# Reshaping a minibinder's interface with acetyl-CoA carboxylase

The binder covered a stretch of β-sheet and its bordering loops on an acetyl-CoA carboxylase from Lactobacillaceae. This surface offered a hydrophobic patch surrounded by polar and charged side chains, many of them acidic.

The target, possibly a single domain of the enzyme: MNSDFRIIIQRIEKYFTRRRDTEYYLQVVNDQYDETYNFFINIRPRNQRMHSIPLHTVENYRLSYLEKLINKIMEQYQFSITYDGFVGLRWPMNQELIQKRRHKDE

The starting minibinder, 86 residues long: MKNFDKKEVNELIKKASPWLKGDSDDPEKQAKVGREILAFILKNADKFSKDTLKKLKLRYKDAFGGGEVDEPRAFIFLHLFASTVQ

All structures and binding effects described here were computed rather than measured, and they may be mistaken.

The binder's fourth helix lay across the target's strands, against Val29, Asn38, Phe40, Ser52 and Pro54. Its third helix met the target loop bearing Tyr33 and Asp34, and its second reached target Arg49. Each mutant was built on the best design so far, called the reference, and compared with it.

## Helix 3 and the near end of helix 4

The swap R59S, in the binder's third helix, was expected to enhance affinity greatly. Arg59 had formed salt bridges with target Asp31 and Asp34 while resting against Tyr33. Serine kept only the tyrosine contact, and binder Lys55 lost its own bridge to Asp34. Elsewhere, binder Arg73 gained contact with target Val29 and a hydrogen bond to the backbone of Asn30, while binder Asp70 came close to the like-charged target Asp84.

Removing a long side chain may have let helix 4 settle better, which would mean that salt bridges need not repay the space they take. This mutant became the reference.

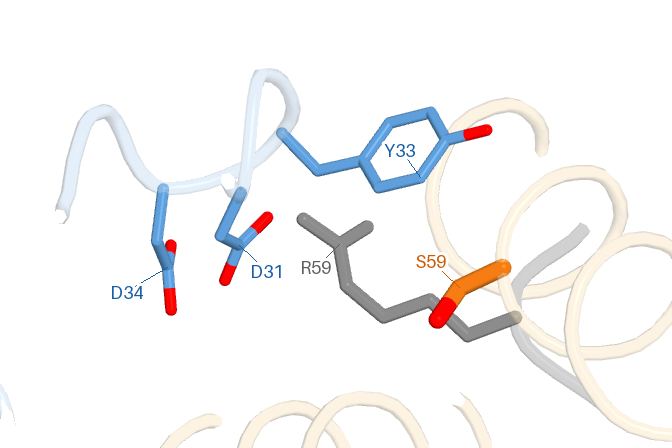
R59S beside target Asp31, Tyr33 and Asp34, with the old side chain in gray, the new one in orange and target residues in blue. Only one of the repeated predictions is pictured each time, with dashes for its possible hydrogen bonds; only those that persist from model to model count as bonds in the text.

R73Y, in helix 4, brought a large predicted loss. Arg73 had paired with target Asp84 as well as reaching Val29 and Asn30. With tyrosine the binder shifted: the ring met target Arg19 and Pro45, a hydrogen bond formed to Thr22, and binder Lys55 let go of the backbone of target Tyr33. A neutral ring could not replace the charge pair, which had probably helped to position the helix. Arg73 stayed.

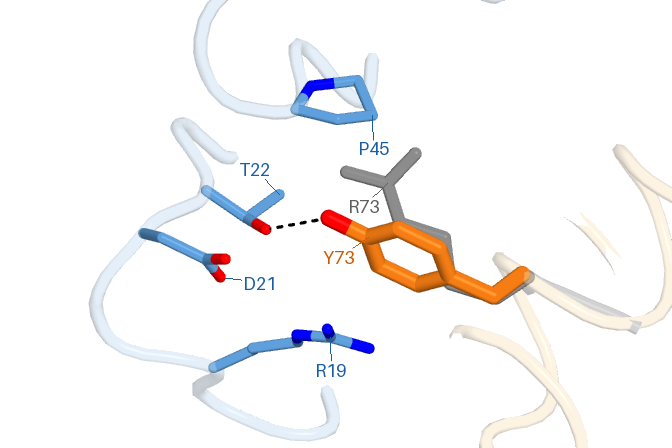
R73Y with target Arg19, Asp21, Thr22 and Pro45, the old binder superimposed on the new pose.

## The face of the sheet and its rim

The double mutant P72L/F75W was far less likely to bind, by the model. In helix 4, Pro72 had sat against target Phe40 and Ser52, and Phe75 against Phe40 and Pro54. Both replacements were hydrophobic but larger, and the binder could no longer be placed reliably. Crowding was a plausible cause, though this mutant could not show which swap was responsible. Neither was kept.

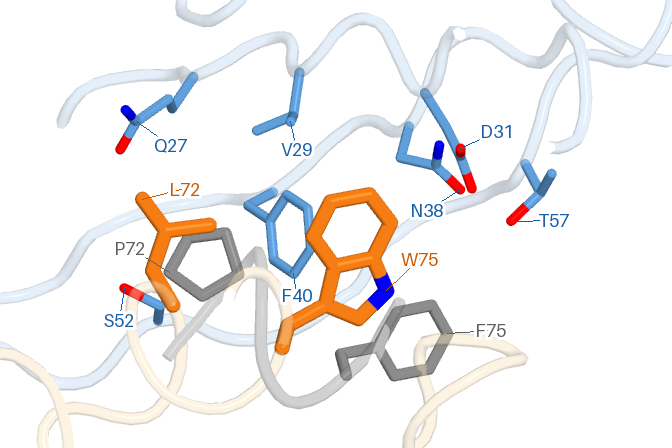
P72L/F75W among target Gln27, Val29, Asp31, Asn38, Phe40, Ser52 and Thr57.

F75Q was predicted to be very harmful. It replaced the ring that had covered target Phe40 and Pro54 with a flexible, polar amide, and no dependable binding arrangement emerged. Burying this hydrophobic patch appeared to be central to the interface, so Phe75 remained.

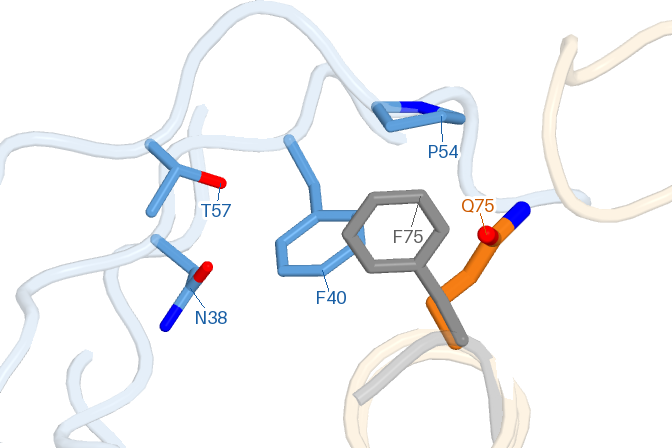
F75Q overlaid on the earlier design's pose, with target Asn38, Phe40, Pro54 and Thr57.

S59W, back in helix 3, was far inferior by the score. Tryptophan kept serine's contact with target Tyr33 and also reached Asp31. However, binder Lys55 lost its hydrogen bond to the Tyr33 backbone, and binder Arg73 and Asp70 drew away from target Val29 and Asp84, respectively. This partly undid the changes seen with R59S. Since both arginine and tryptophan trailed serine, small size seemed to be what suited the position, and Ser59 was retained.

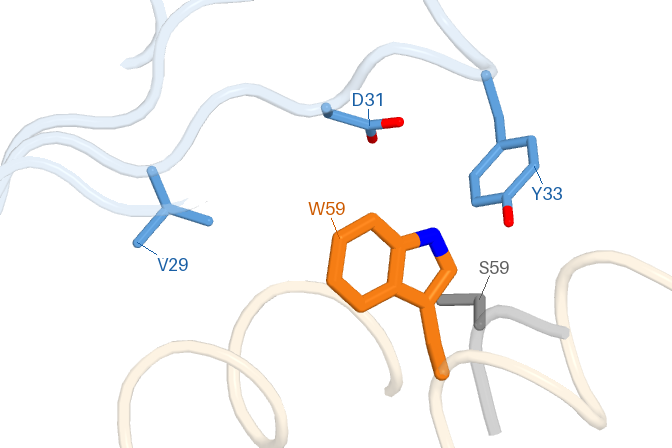
S59W next to target Val29, Asp31 and Tyr33.

P72M was expected to reduce affinity sharply. Proline's compact ring had fitted against target Phe40 and Ser52, whereas the methionine mutant had no trustworthy placement. Proline is often well suited to the first turn of a helix, and a long, flexible side chain may have cost both rigidity and fit. The swap was dropped, but it showed that changing this position alone could unsettle the modelled complex.

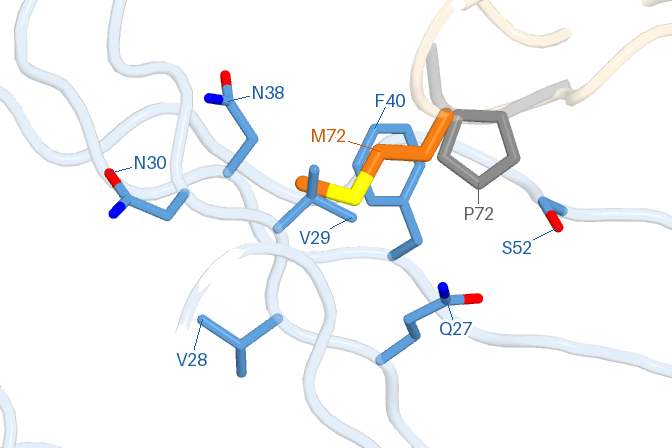
P72M overlaid on the earlier design's pose, with target Val29, Asn38, Phe40, Ser52 and their neighbors.

## Around target Arg49 and Ser52

E71Y, early in helix 4, was a predicted loss. Glu71 had made a hydrogen bond to the backbone of target Ser52, and tyrosine merely leaned against that residue. The added ring apparently did not make up for a directed polar interaction, so the reference kept its glutamate.

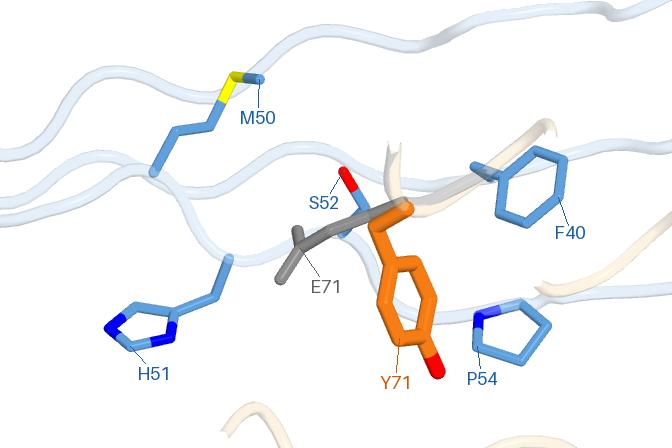
E71Y near target Phe40, Met50, His51, Ser52 and Pro54.

P27L, in helix 2, was predicted to be helpful. Leucine lay against target Arg49, as proline had. The new contacts appeared at binder Glu71, which gained a salt bridge to Arg49 and settled against target His51 and Ser52. Leucine may have supported the aliphatic part of the arginine so that its charged tip could reach the glutamate. The swap was carried into the new reference.

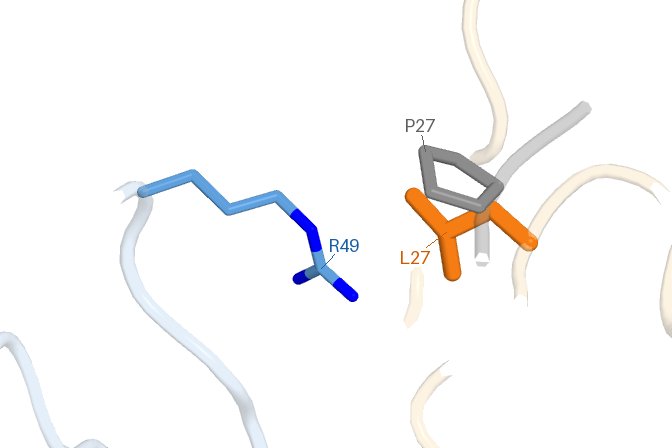
P27L alongside target Arg49.

## Target Tyr33 and Asp84

D62F, in helix 3, left predicted affinity about the same. Asp62 had been hydrogen-bonded to target Tyr33, and phenylalanine packed against that residue instead. Binder Ser59 lost touch with Tyr33, while binder Lys55 regained its salt bridge to target Asp34. These changes seemed to cancel, and Asp62 stayed in the reference.

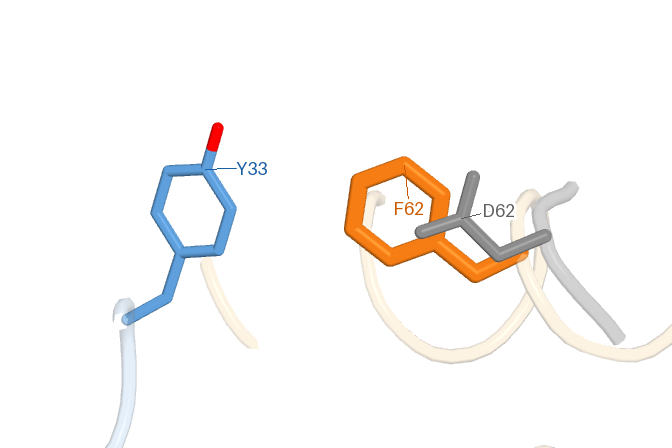
D62F alongside target Tyr33.

R73F made the design much less likely to bind, by the model. The salt bridge to target Asp84 disappeared, and the binder took up a different position, with phenylalanine against target Arg19, Ile43 and Pro45. As with tyrosine, the ring's new contacts came with a displaced binder, a reminder to check the whole pose before valuing a new contact. The swap was discarded.

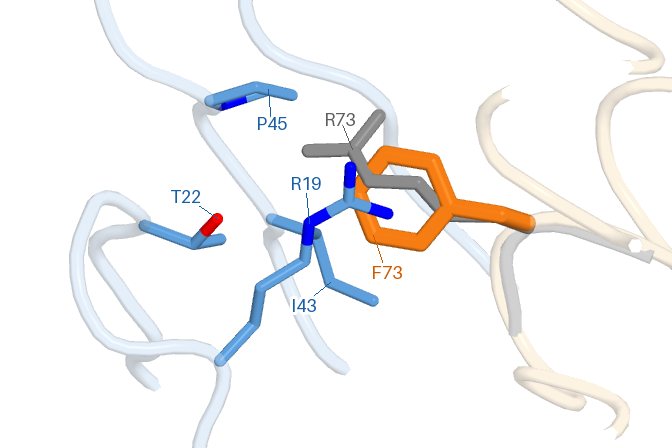
R73F with target Arg19, Thr22, Ile43 and Pro45, the old binder superimposed on the new pose.

## Helix 4 along the acidic edge

I76N/S83K, both in helix 4, was superior by the score. Ile76 had contacted a mixed surface of target Val29, Asp31, Asn38 and Phe40. Asparagine kept the Asp31 contact and formed a hydrogen bond to Asn38. Farther along, Ser83 had only grazed target Asp34, whereas lysine lay against it and made salt bridges with both Asp34 and Glu59.

An amide suited the polar neighbors of one site, and a long, positive side chain suited the acids at the other. Neither swap was tested alone, so the credit belonged to the pair, and both entered the reference.

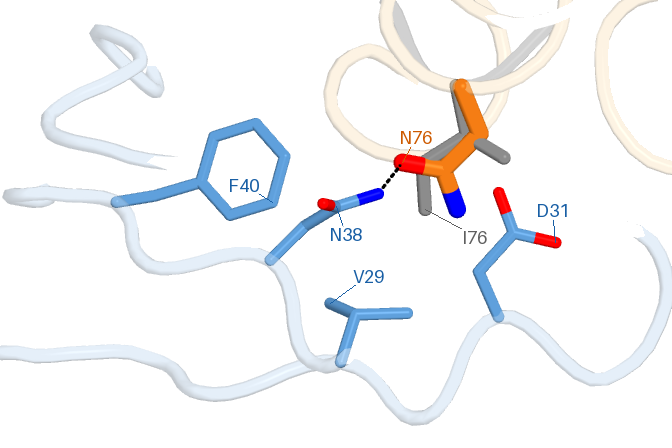
I76N among target Val29, Asp31, Asn38 and Phe40.

N76Q was predicted to be harmless but offered no advantage. The longer amide preserved the Asp31 contact and the hydrogen bond to Asn38 on the target, and added packing against Val29 and Asn38. Binder Pro72 also reached Val29. Either amide seemed able to serve here, and the reference retained Asn76.

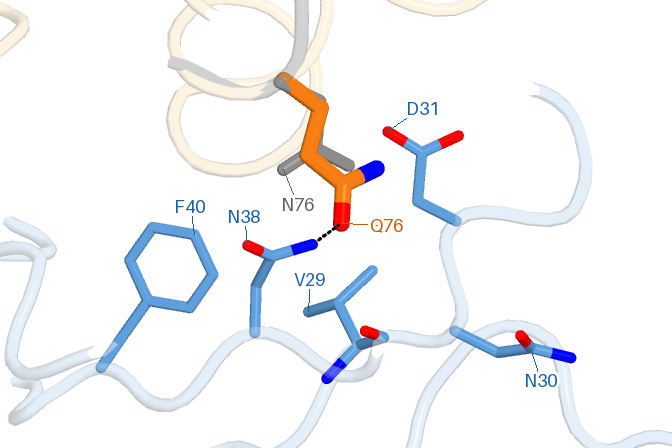
N76Q among target Val29, Asn30, Asp31, Asn38 and Phe40.

## The margins of the interface

W19Y/D25N was roughly level with the reference by the score. In helix 1, tryptophan and tyrosine alike only brushed target Pro54. In the following loop, Asn25 kept the contact that Asp25 had made with target His51, although the hydrogen bond from its backbone to target Arg49 was lost. These outlying positions appeared to tolerate conservative changes, but neither swap was adopted.

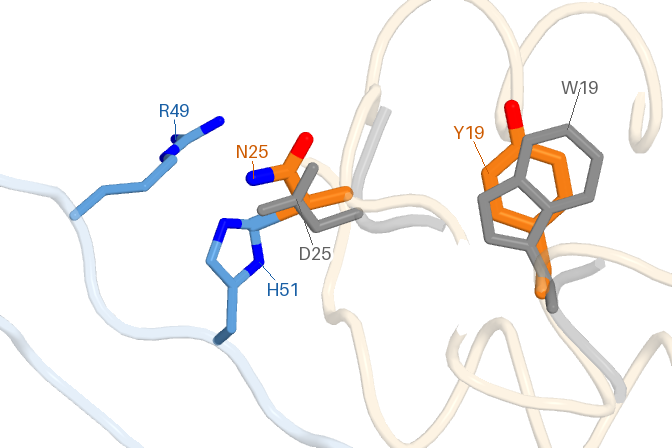
W19Y/D25N with target Arg49 and His51.

R73N was expected to reduce affinity. Short and uncharged, asparagine gave up the salt bridge to target Asp84 and made only glancing contact with Val29. Every replacement tried here had removed that bridge and fared worse, which suggested that arginine's charge and reach both mattered. Arg73 again stayed.

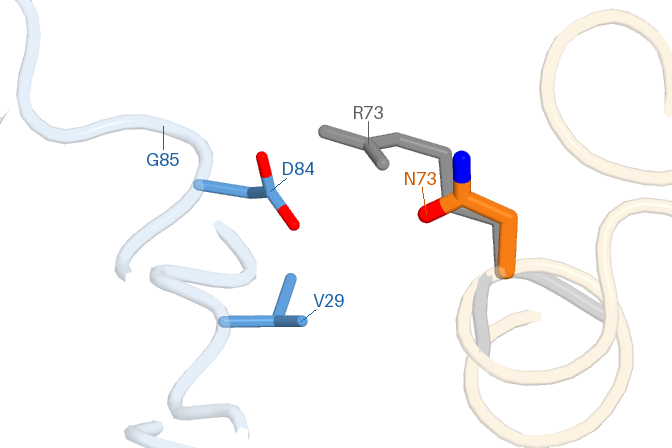
R73N near target Val29, Asp84 and Gly85.

## Helices 3 and 4 around the target's Tyr33 loop

K55W/N76H gave a large predicted loss. Lys55, in helix 3, had rested on target Tyr33, while Asn76 had touched target Asp31 and hydrogen-bonded to Asn38. With rings at both positions, the binder's placement was too uncertain for contacts to explain the result. Either swap, or the combination, could have been responsible, and both were left out.

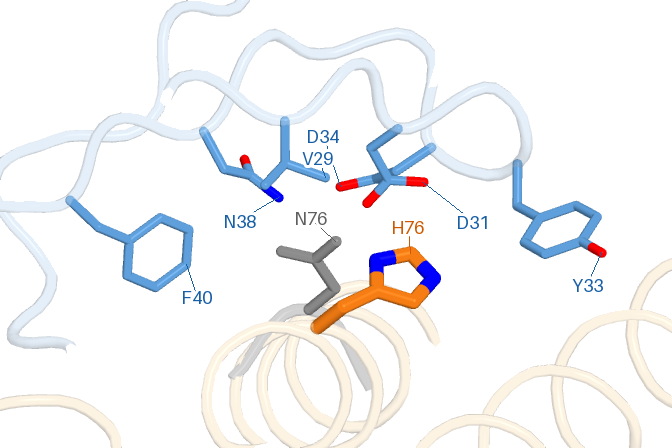
N76H with target Val29, Asp31, Tyr33, Asp34, Asn38 and Phe40.

L58G/H79R was about as likely to bind as the reference, by the model. In helix 3, glycine traded leucine's packing against target Tyr33 for a hydrogen bond from its own backbone. In helix 4, arginine kept histidine's contact with target Thr57, added a hydrogen bond to it, and bridged to Asp34 and Glu59. Binder Lys83, meanwhile, stopped packing against Asp34. A benefit from arginine may have offset a cost from glycine, which tends to weaken helices, or both swaps may have been neutral. The reference was unchanged.

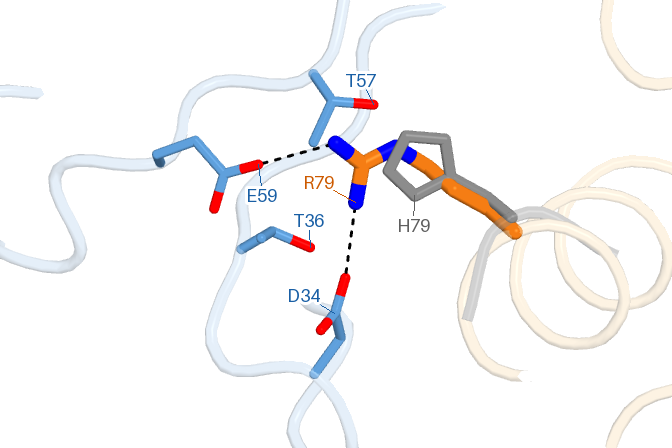
H79R beside target Asp34, Thr36, Thr57 and Glu59.

## The whole interface

The best design overall carried P27L/R59S/I76N/S83K. It was far superior to the start by the score, and its interface was predicted with confidence.

Its sequence: MKNFDKKEVNELIKKASPWLKGDSDDLEKQAKVGREILAFILKNADKFSKDTLKKLKLSYKDAFGGGEVDEPRAFNFLHLFAKTVQ

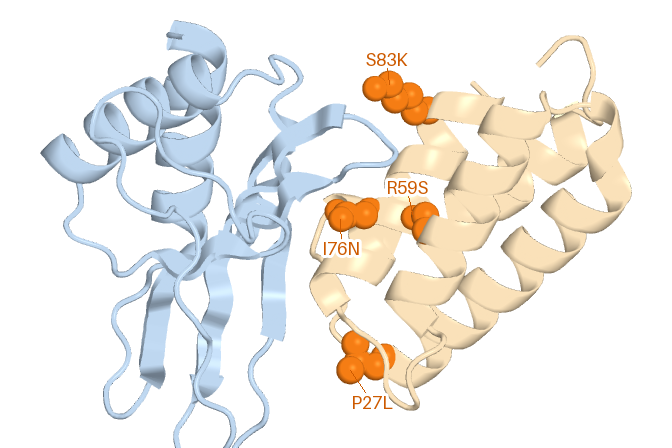
The final complex, with the target in pale blue, the binder in pale orange and the side chains that differ from the start as orange spheres.

The predictions favored an interface carried by binder helix 4, with compact Pro72 and aromatic Phe75 covering target Phe40 and its neighbors. Beside this core, they favored an acid at binder position 71, facing target Arg49 and the Ser52 backbone, and arginine at 73, facing target Asp84. An amide at binder position 76 together with lysine at 83 suited the polar edge running from target Asn38 to Asp34 and Glu59. Outside helix 4, the preferred binder residues were a small serine at 59, next to target Tyr33, and leucine at 27, against target Arg49. Binder positions 19, 25, 58, 62 and 79 accepted the changes tried, mostly in pairs, without a predicted gain.

The changes to avoid in the binder, according to the predictions, were bulk at 59 or 72, a polar side chain at 75, tyrosine at 71, a neutral residue at 73, and rings at 55 and 76 together. Extra contacts alone were a poor guide: the favored designs kept the hydrophobic core in place and fitted the side chains around it by size as well as charge.